# Fitting a helical minibinder to a DUF222 protein

An arginine stood out at one end of the binding site, offering a positive charge on a long, flexible side chain. It belonged to the target, a DUF222 domain-containing protein from Solirubrobacterales, and sat on a helix lined with alanines, histidines and glutamines. A neighbouring helix added phenylalanines and a methionine to the site.

Target sequence: MDGLQMTTPGPQHLRALERANRVRLARAELKRRIADGEVSAAEVLLSSPWEASSMAIGDVLMSQRRWGSTRCRKFLAMFRLAETKSVGSLTERQRHALAAQLDAHASIERGACRIDVAPELVSA

Starting sequence of the 64-residue minibinder: PSEEEREAREMLRLMLKYAESEGLSKEQQIEALEKFKERVAKEEPDLARLIQAFIDELKEELAQ

A model of the two together, with the target as the first chain:
Amino acid sequence: MDGLQMTTPGPQHLRALERANRVRLARAELKRRIADGEVSAAEVLLSSPWEASSMAIGDVLMSQRRWGSTRCRKFLAMFRLAETKSVGSLTERQRHALAAQLDAHASIERGACRIDVAPELVSA
Amino acid sequence: PSEEEREAREMLRLMLKYAESEGLSKEQQIEALEKFKERVAKEEPDLARLIQAFIDELKEELAQ
Repeated sequence: MDGLQMTTPGPQHLRALERANRVRLARAELKRRIADGEVSAAEVLLSSPWEASSMAIGDVLMSQRRWGSTRCRKFLAMFRLAETKSVGSLTERQRHALAAQLDAHASIERGACRIDVAPELVSA
Repeated sequence: PSEEEREAREMLRLMLKYAESEGLSKEQQIEALEKFKERVAKEEPDLARLIQAFIDELKEELAQ
């Protein structure tokens, strides 16, 4: 019975399209923030923000620099999780375990970044 | 040991196996486990206890 009040294209259709676009843009922005280090993947898994809740966990993990499908698969195999499992479906224990392991991986990356190739240090 | 405890031990073993395969030193593993313990201590004290046991074992290995 919606046609009775819809002399213009229904506001519900426009709002649905706008919401879908807003979700896509929010997810793209979230992925960019993870890649830039503005928010960690661990924080995203712990908080499950609205734009991430229906994202596949593999998409969140692979938003991190140097994380391709091989590293993502290796990481998830120890938790027996599929790449397609949504962030919102994780249990609290899974969230804490994944976050702890991501923090440990970040510790390796910080150590690697300390390998300084500055010519001044090498030439001294 | 309960089934919950057995599952938690297996999870911790797998986490450490992954960490070794990625090249974490024992010191780095201990630091990560300390943080994990802090995050779960309020809601999962039994898990925090198990994590502490793993930390203690790693510290003993370092002392050797």

All structures and effects on binding described here were inferred by computation, not observed. Each round changed the parent sequence, meaning the best design so far, and was judged against it.

## The binder's loops

Round 1 replaced E with N at position 44, in a binder loop where the glutamate formed a salt bridge with the target's R93. The modelled interface deteriorated, and the parent sequence stayed. The variant could not be placed reliably on the target. Asparagine is shorter and uncharged, so loss of the charge pair was a plausible cause.

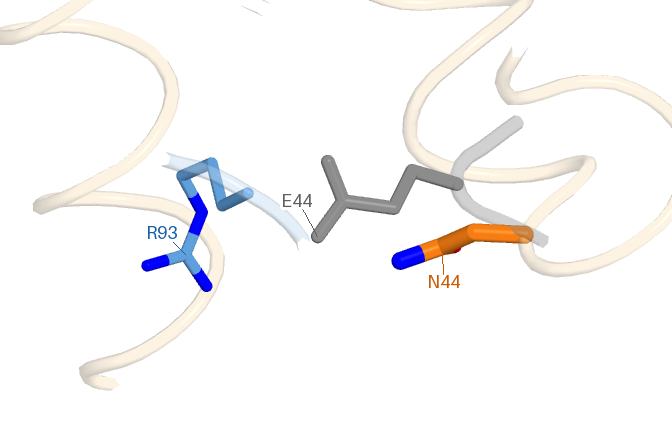
E to N at binder position 44 near target R93, with the old side chain in gray, the new one in orange and the target's residues in blue. In every panel, a dashed line is a polar contact in that particular model; only those that persist from model to model count as bonds in the text.

Round 2 changed L to F at position 24, a loop residue that rested against the target's A104 and I108. The modelled interface improved greatly, and this variant became the parent sequence. F24 kept both contacts and added target H105, while binder M15 gained target A97. The broad aromatic ring probably covered this stretch of helix more fully than leucine had.

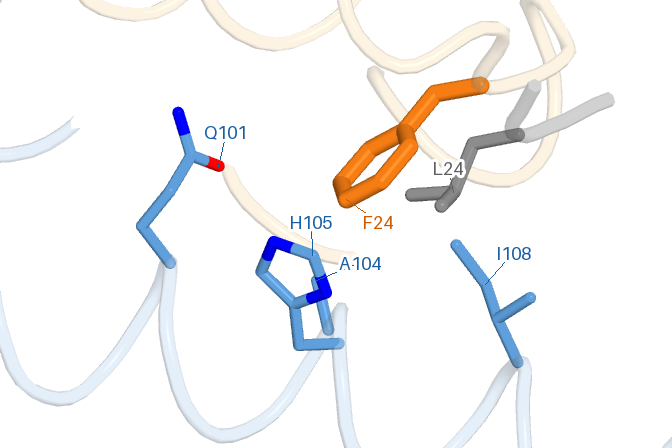
L to F at position 24, with target Q101, A104, H105 and I108.

## Along the target's alanine-rich helix

In round 3, the replacement was K to H at position 35, where the lysine of the binder's second helix lay against target D103. The modelled interface was essentially unchanged, so K35 remained. The histidine made no lasting target contact, although binder M11 picked up target F79. The lysine's contact seemed to contribute little.

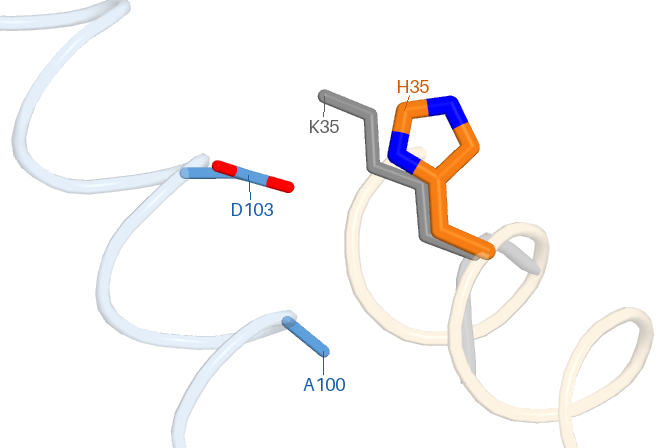
K to H at position 35, with target A100 and D103.

One turn along, round 4 tried R to Y at position 39. The arginine had leaned on target H96 and formed a salt bridge with D103. The modelled interface held level, and the replacement was not adopted. Y39 touched the target's L46, H96, A99 and A100 and hydrogen-bonded to D103. Wider packing may simply have offset the lost charge pair.

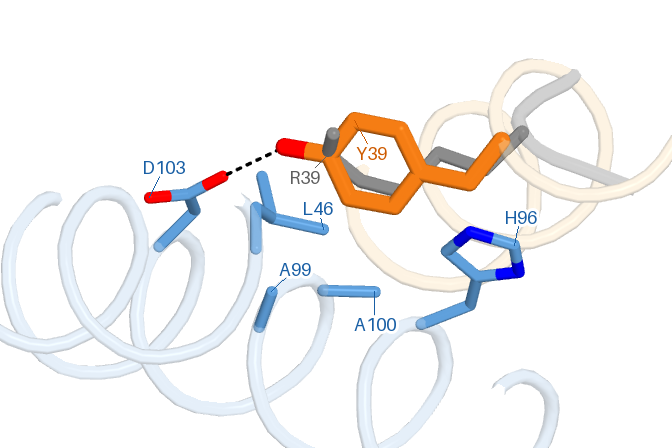
R to Y at position 39, with target L46, H96, A99, A100 and D103.

Round 5 combined A to I at position 19 with A to S at position 32. Both alanines grazed target Q101, and A32 also brushed target A100 and A104. The modelled interface deteriorated sharply, and both replacements were dropped. No dependable bound arrangement emerged. A bulky branch or a polar hydroxyl might have disturbed close helix packing, but their effects could not be separated.

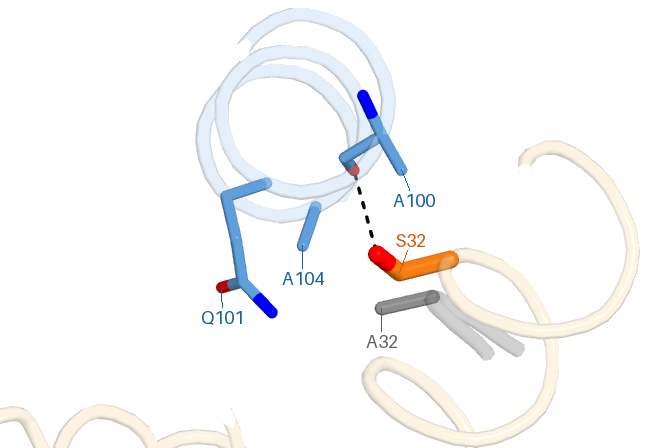
A to S at position 32, with target A100, Q101 and A104.

## The first helix and the target's arginines

Round 6 made two replacements in the binder's first helix, E to D at position 4 and M to L at position 11. E4 had only skimmed target R93, while M11 lay against R93 and Q94. The modelled interface improved, and both entered the parent sequence. D4 formed a salt bridge with R93, and L11 nestled among the target's F79, R93 and A97. Better charge placement, a snugger hydrophobic fit or both could have accounted for the gain.

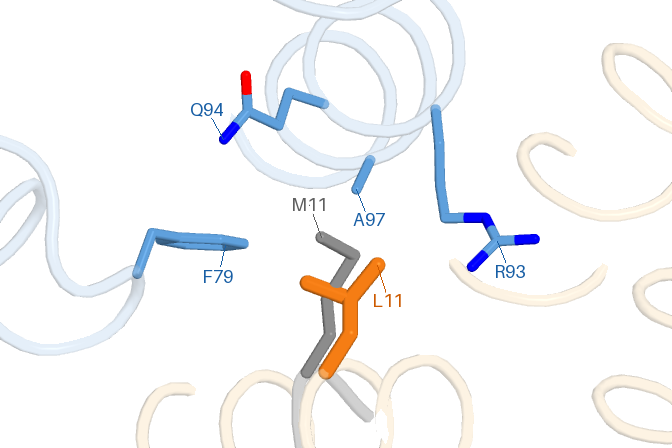
M to L at position 11, with target F79, R93, Q94 and A97.

Round 7 changed L to F at position 14, where the leucine met the target's M78 and R80. This made the modelled interface deteriorate, so L14 stayed. F14 touched the same partners, and binder Y18 gained target K74. The contacts did not explain the decline.

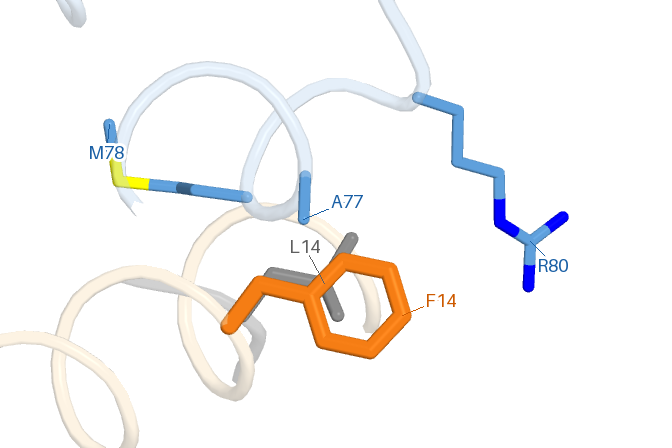
L to F at position 14, with target A77, M78 and R80.

## From the rim to the centre

Round 8 tested Q to Y at position 28, a second-helix residue in contact with target I108. There was no appreciable change in the modelled interface, and Q28 was retained. The tyrosine spread over the target's S107, I108 and A112 and hydrogen-bonded to the backbone of A112 and C113, while binder R39 reached target L46. Extra contacts at this rim appeared to be worth little, perhaps because water competes well at exposed edges.

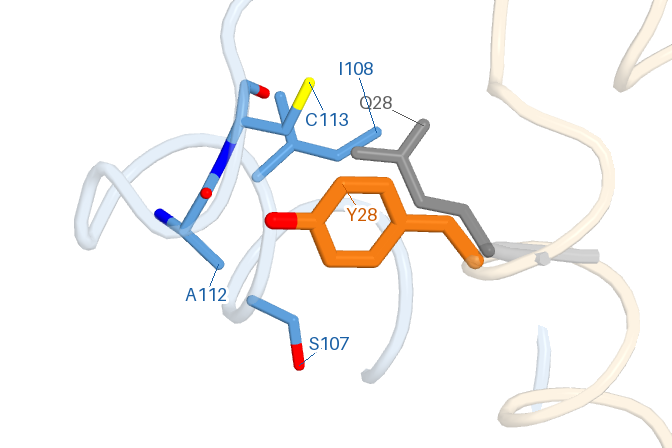
Q to Y at position 28, with target S107, I108, A112 and C113.

Round 9 paired Y to N at position 18 with A to W at position 32. Y18 had sat among the target's F75, M78, Q101 and H105, hydrogen-bonding to H105, while A32 lightly touched A100, Q101 and A104. A large deterioration of the modelled interface followed, and neither was kept.

N18 touched target M78 and hydrogen-bonded to the backbone of A77 and M78, and W32 pressed against M78, A100, Q101 and A104. Binder K35 and R39 gained contacts with target alanines, but binder E10 lost its salt bridge to R80, and L11 lost F79 and R93. This suggested that the binder had tilted toward its second helix, though either replacement could have been responsible.

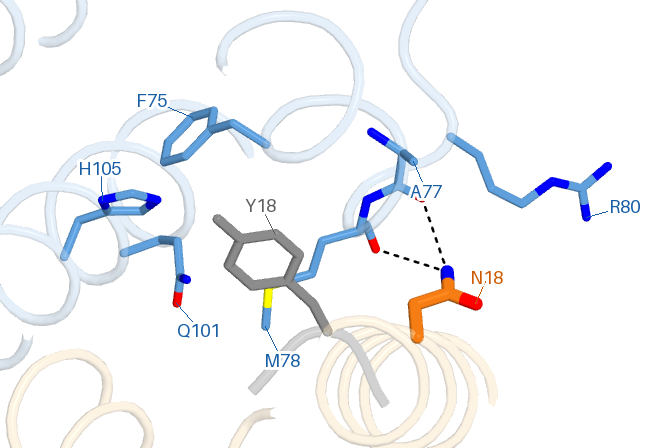
Y to N at position 18, with target F75, A77, M78, R80, Q101 and H105.

## The patch around target M78 and F79

In round 10, the replacement was L to F at position 11, whose leucine contacted the target's F79, R93 and A97. The modelled interface deteriorated markedly, leaving the parent sequence as it was. F11 kept F79 and A97 but lost R93, and binder E22 came away from target H105. The rigid ring was probably too bulky for a space that had accepted methionine and leucine.

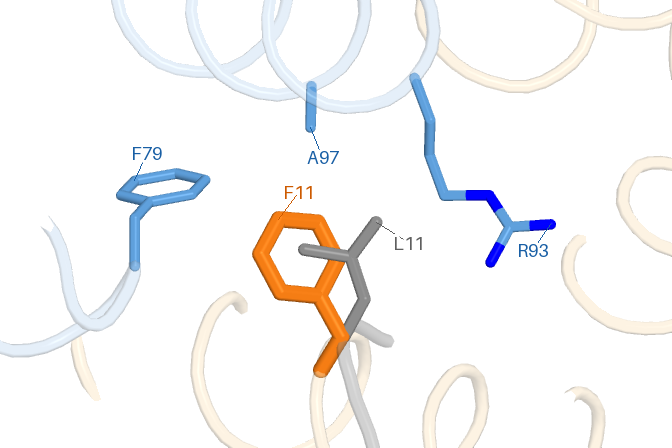
L to F at position 11, with target F79, R93 and A97.

Round 11 changed L to E at position 14 and E to A at position 44. The leucine had rested on target M78 and R80, and the glutamate had paired with target R93. Together they made the modelled interface deteriorate severely and were discarded. E14 kept only M78, forming no salt bridge with R80, and A44 had no stable partner. Binder E22 also lost target H105, while R39 gained target L46. Lost hydrophobic cover and the missing charge pair were both plausible causes.

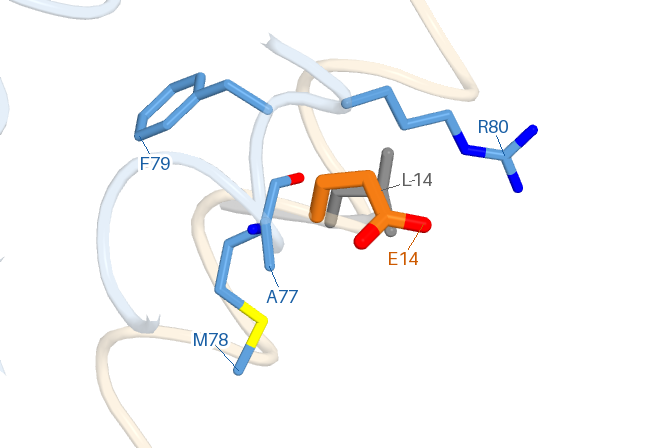
L to E at position 14, with target A77, M78, F79 and R80.

Round 12 returned to the leucine between the target's F79, R93 and A97, with L to E at position 11. The modelled interface deteriorated steeply, and L11 stayed. The variant's placement was too uncertain to assign contacts. Burying a carboxylate beside phenylalanine and alanine probably cost more than the nearby arginine could repay.

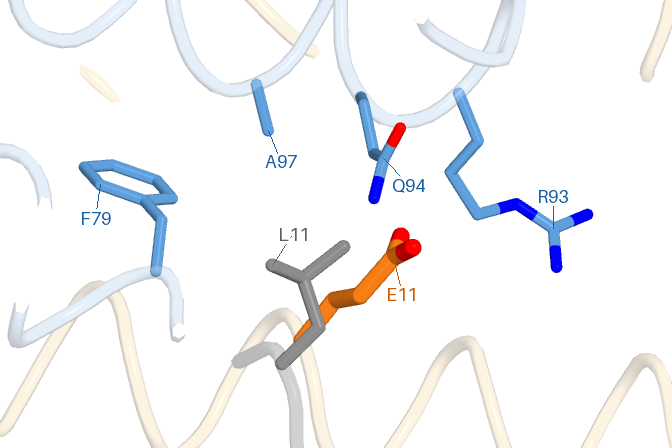
L to E at position 11, with target F79, R93, Q94 and A97.

## Around target Q101 and H105

Round 13 joined E to H at position 10 with F to R at position 24. E10 had formed a salt bridge with target R80, and F24 had covered the target's A104, H105 and I108. The modelled interface deteriorated, and the pair was set aside. H10 only grazed R80, while R24 kept I108 and hydrogen-bonded to the side chain and backbone of Q101. Binder M15 gained Q101, but L14 lost R80 and E22 lost H105. The new hydrogen bonds apparently did not make up for the combined losses.

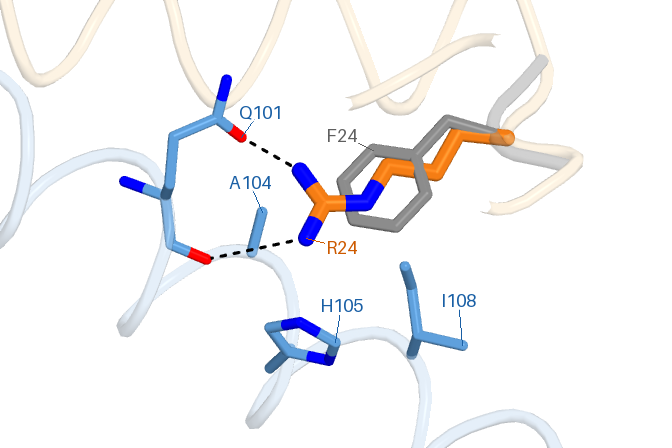
F to R at position 24, with target Q101, A104, H105 and I108.

Round 14 introduced M to Q at position 15 and R to Q at position 39. M15 had lain against target F79 and A97, while R39 touched H96 and paired with D103. The modelled interface deteriorated greatly, so neither was carried forward. No trustworthy pose was found. A polar amide may have suited the methionine's hydrophobic surroundings poorly, but removal of the arginine's charge could also have contributed.

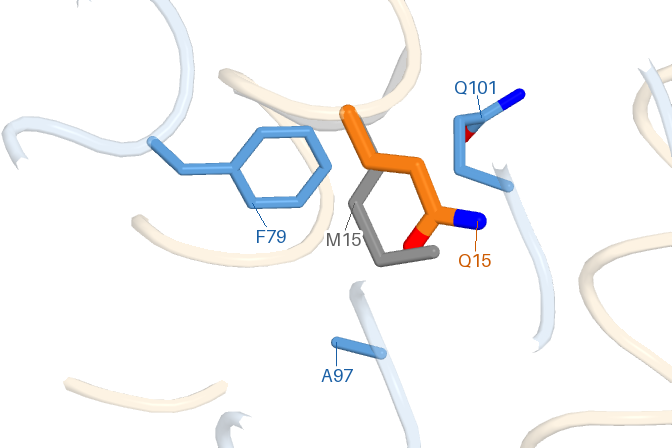
M to Q at position 15, with the variant laid onto the earlier design's pose beside target F79, A97 and Q101.

Round 15 tried F to G at position 24, where the ring met the target's A104, H105 and I108. The modelled interface deteriorated, and F24 remained. Glycine scarcely reached I108, although binder Y18, K35 and F36 gained target K74, A100 and R93, respectively. As in round 2, the ring's packing seemed to matter, and glycine may also have loosened the loop.

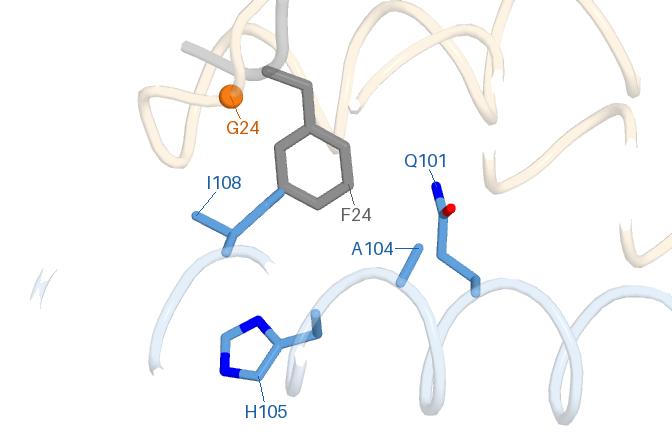
F to G at position 24, with target Q101, A104, H105 and I108.

## Around target R93 and H96

Round 16 changed A to L at position 8, a first-helix residue in glancing contact with target R93. The modelled interface deteriorated sharply, and the alanine was kept. L8 made no persistent target contact, so the contacts explained little. The larger side chain might have crowded its neighbours within the binder.

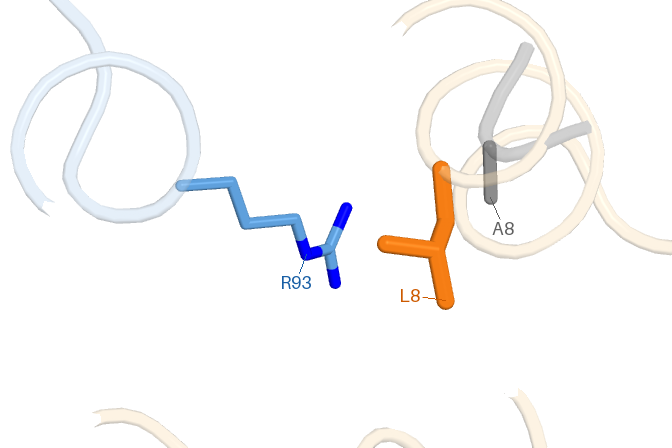
A to L at position 8, with target R93.

In round 17, the replacement was F to Y at position 36, whose ring lay on the target's H96 and A97. The modelled interface deteriorated, and the parent sequence stood. Y36 kept both partners and added A100. Binder M15 gained target Q101, while binder L47 lost target R93. The added hydroxyl may have been hard to accommodate in a tightly packed spot.

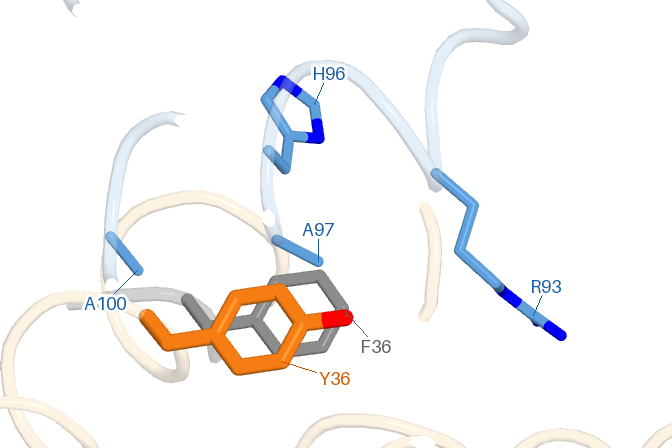
F to Y at position 36, with target R93, H96, A97 and A100.

Round 18 tested D to W at position 4, where the aspartate formed a salt bridge with target R93. The deterioration in the modelled interface was large, and D4 stayed. Tryptophan merely brushed R93, though binder M15 gained target Q101. Charge pairing appeared to serve this position much better than bulk.

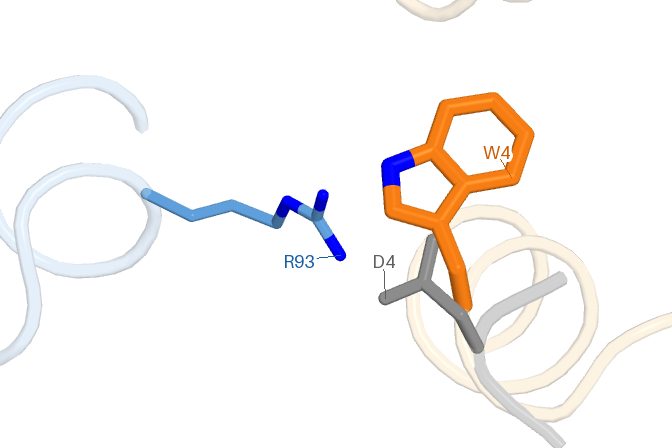
D to W at position 4, with target R93.

## Between the target's helices

Round 19 changed Y to E at position 18. The tyrosine had contacted the target's F75, M78, Q101 and H105, with a hydrogen bond to H105. The modelled interface improved, and the replacement was kept. E18 lay against F75, M78 and F79 and hydrogen-bonded to both Q101 and H105. Binder L14 also gained target F79, and M15 gained Q101.

Glutamate probably suited this mixed surface because its methylene groups could meet the hydrophobic residues while its carboxylate reached the polar ones. The asparagine of round 9 may have been too short to do so, although its accompanying tryptophan clouded the comparison.

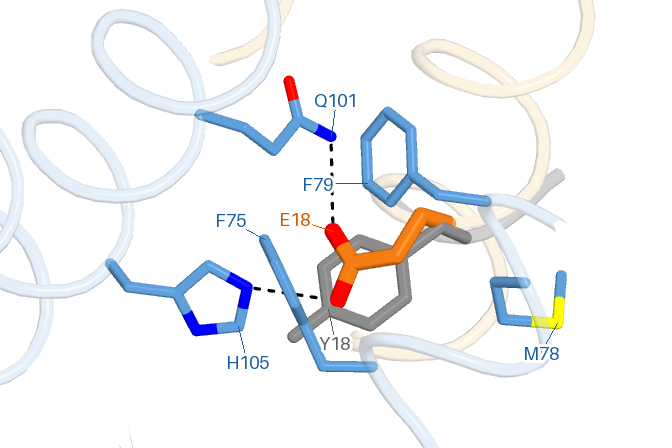
Y to E at position 18, with target F75, M78, F79, Q101 and H105.

## The whole interface

The best design came from round 19 and carried E to D at position 4, M to L at position 11, Y to E at position 18 and L to F at position 24. Its modelled interface was confidently predicted and had improved greatly over the start.

Final sequence: PSEDEREARELLRLMLKEAESEGFSKEQQIEALEKFKERVAKEEPDLARLIQAFIDELKEELAQ

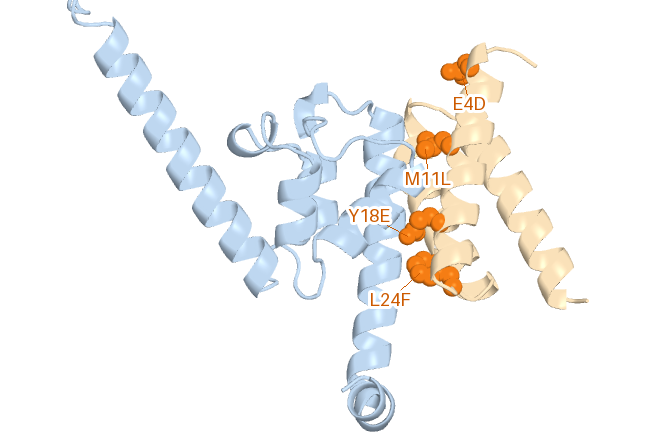
The final complex, with the target in pale blue, the binder in pale orange and the side chains that differ from the start as orange spheres.

The predictions favored a closely fitted hydrophobic core: binder L11, L14 and M15 around target F79, F36 against target H96 and A97, and F24 over target A104, H105 and I108. At position 18, they preferred a glutamate able to reach target Q101 and H105. They also favored acidic side chains at binder positions 4 and 44, both paired with target R93. Further salt bridges linked binder E10, E22 and R39 to target R80, K74 and D103, respectively, although tyrosine served about equally at position 39.

Binder positions 28 and 35 each tolerated a replacement without benefit. The predictions argued against aromatic rings at positions 4, 11 and 14, a negative charge at 11, a larger residue at 8, glycine at 24 and a hydroxyl on the ring at 36. Paired replacements suggested, less firmly, keeping alanine at 19 and 32 and a hydrophobic residue at 15. Overall, the predictions favored side chains matched to their surroundings in size and polarity over those that simply touched more of the target.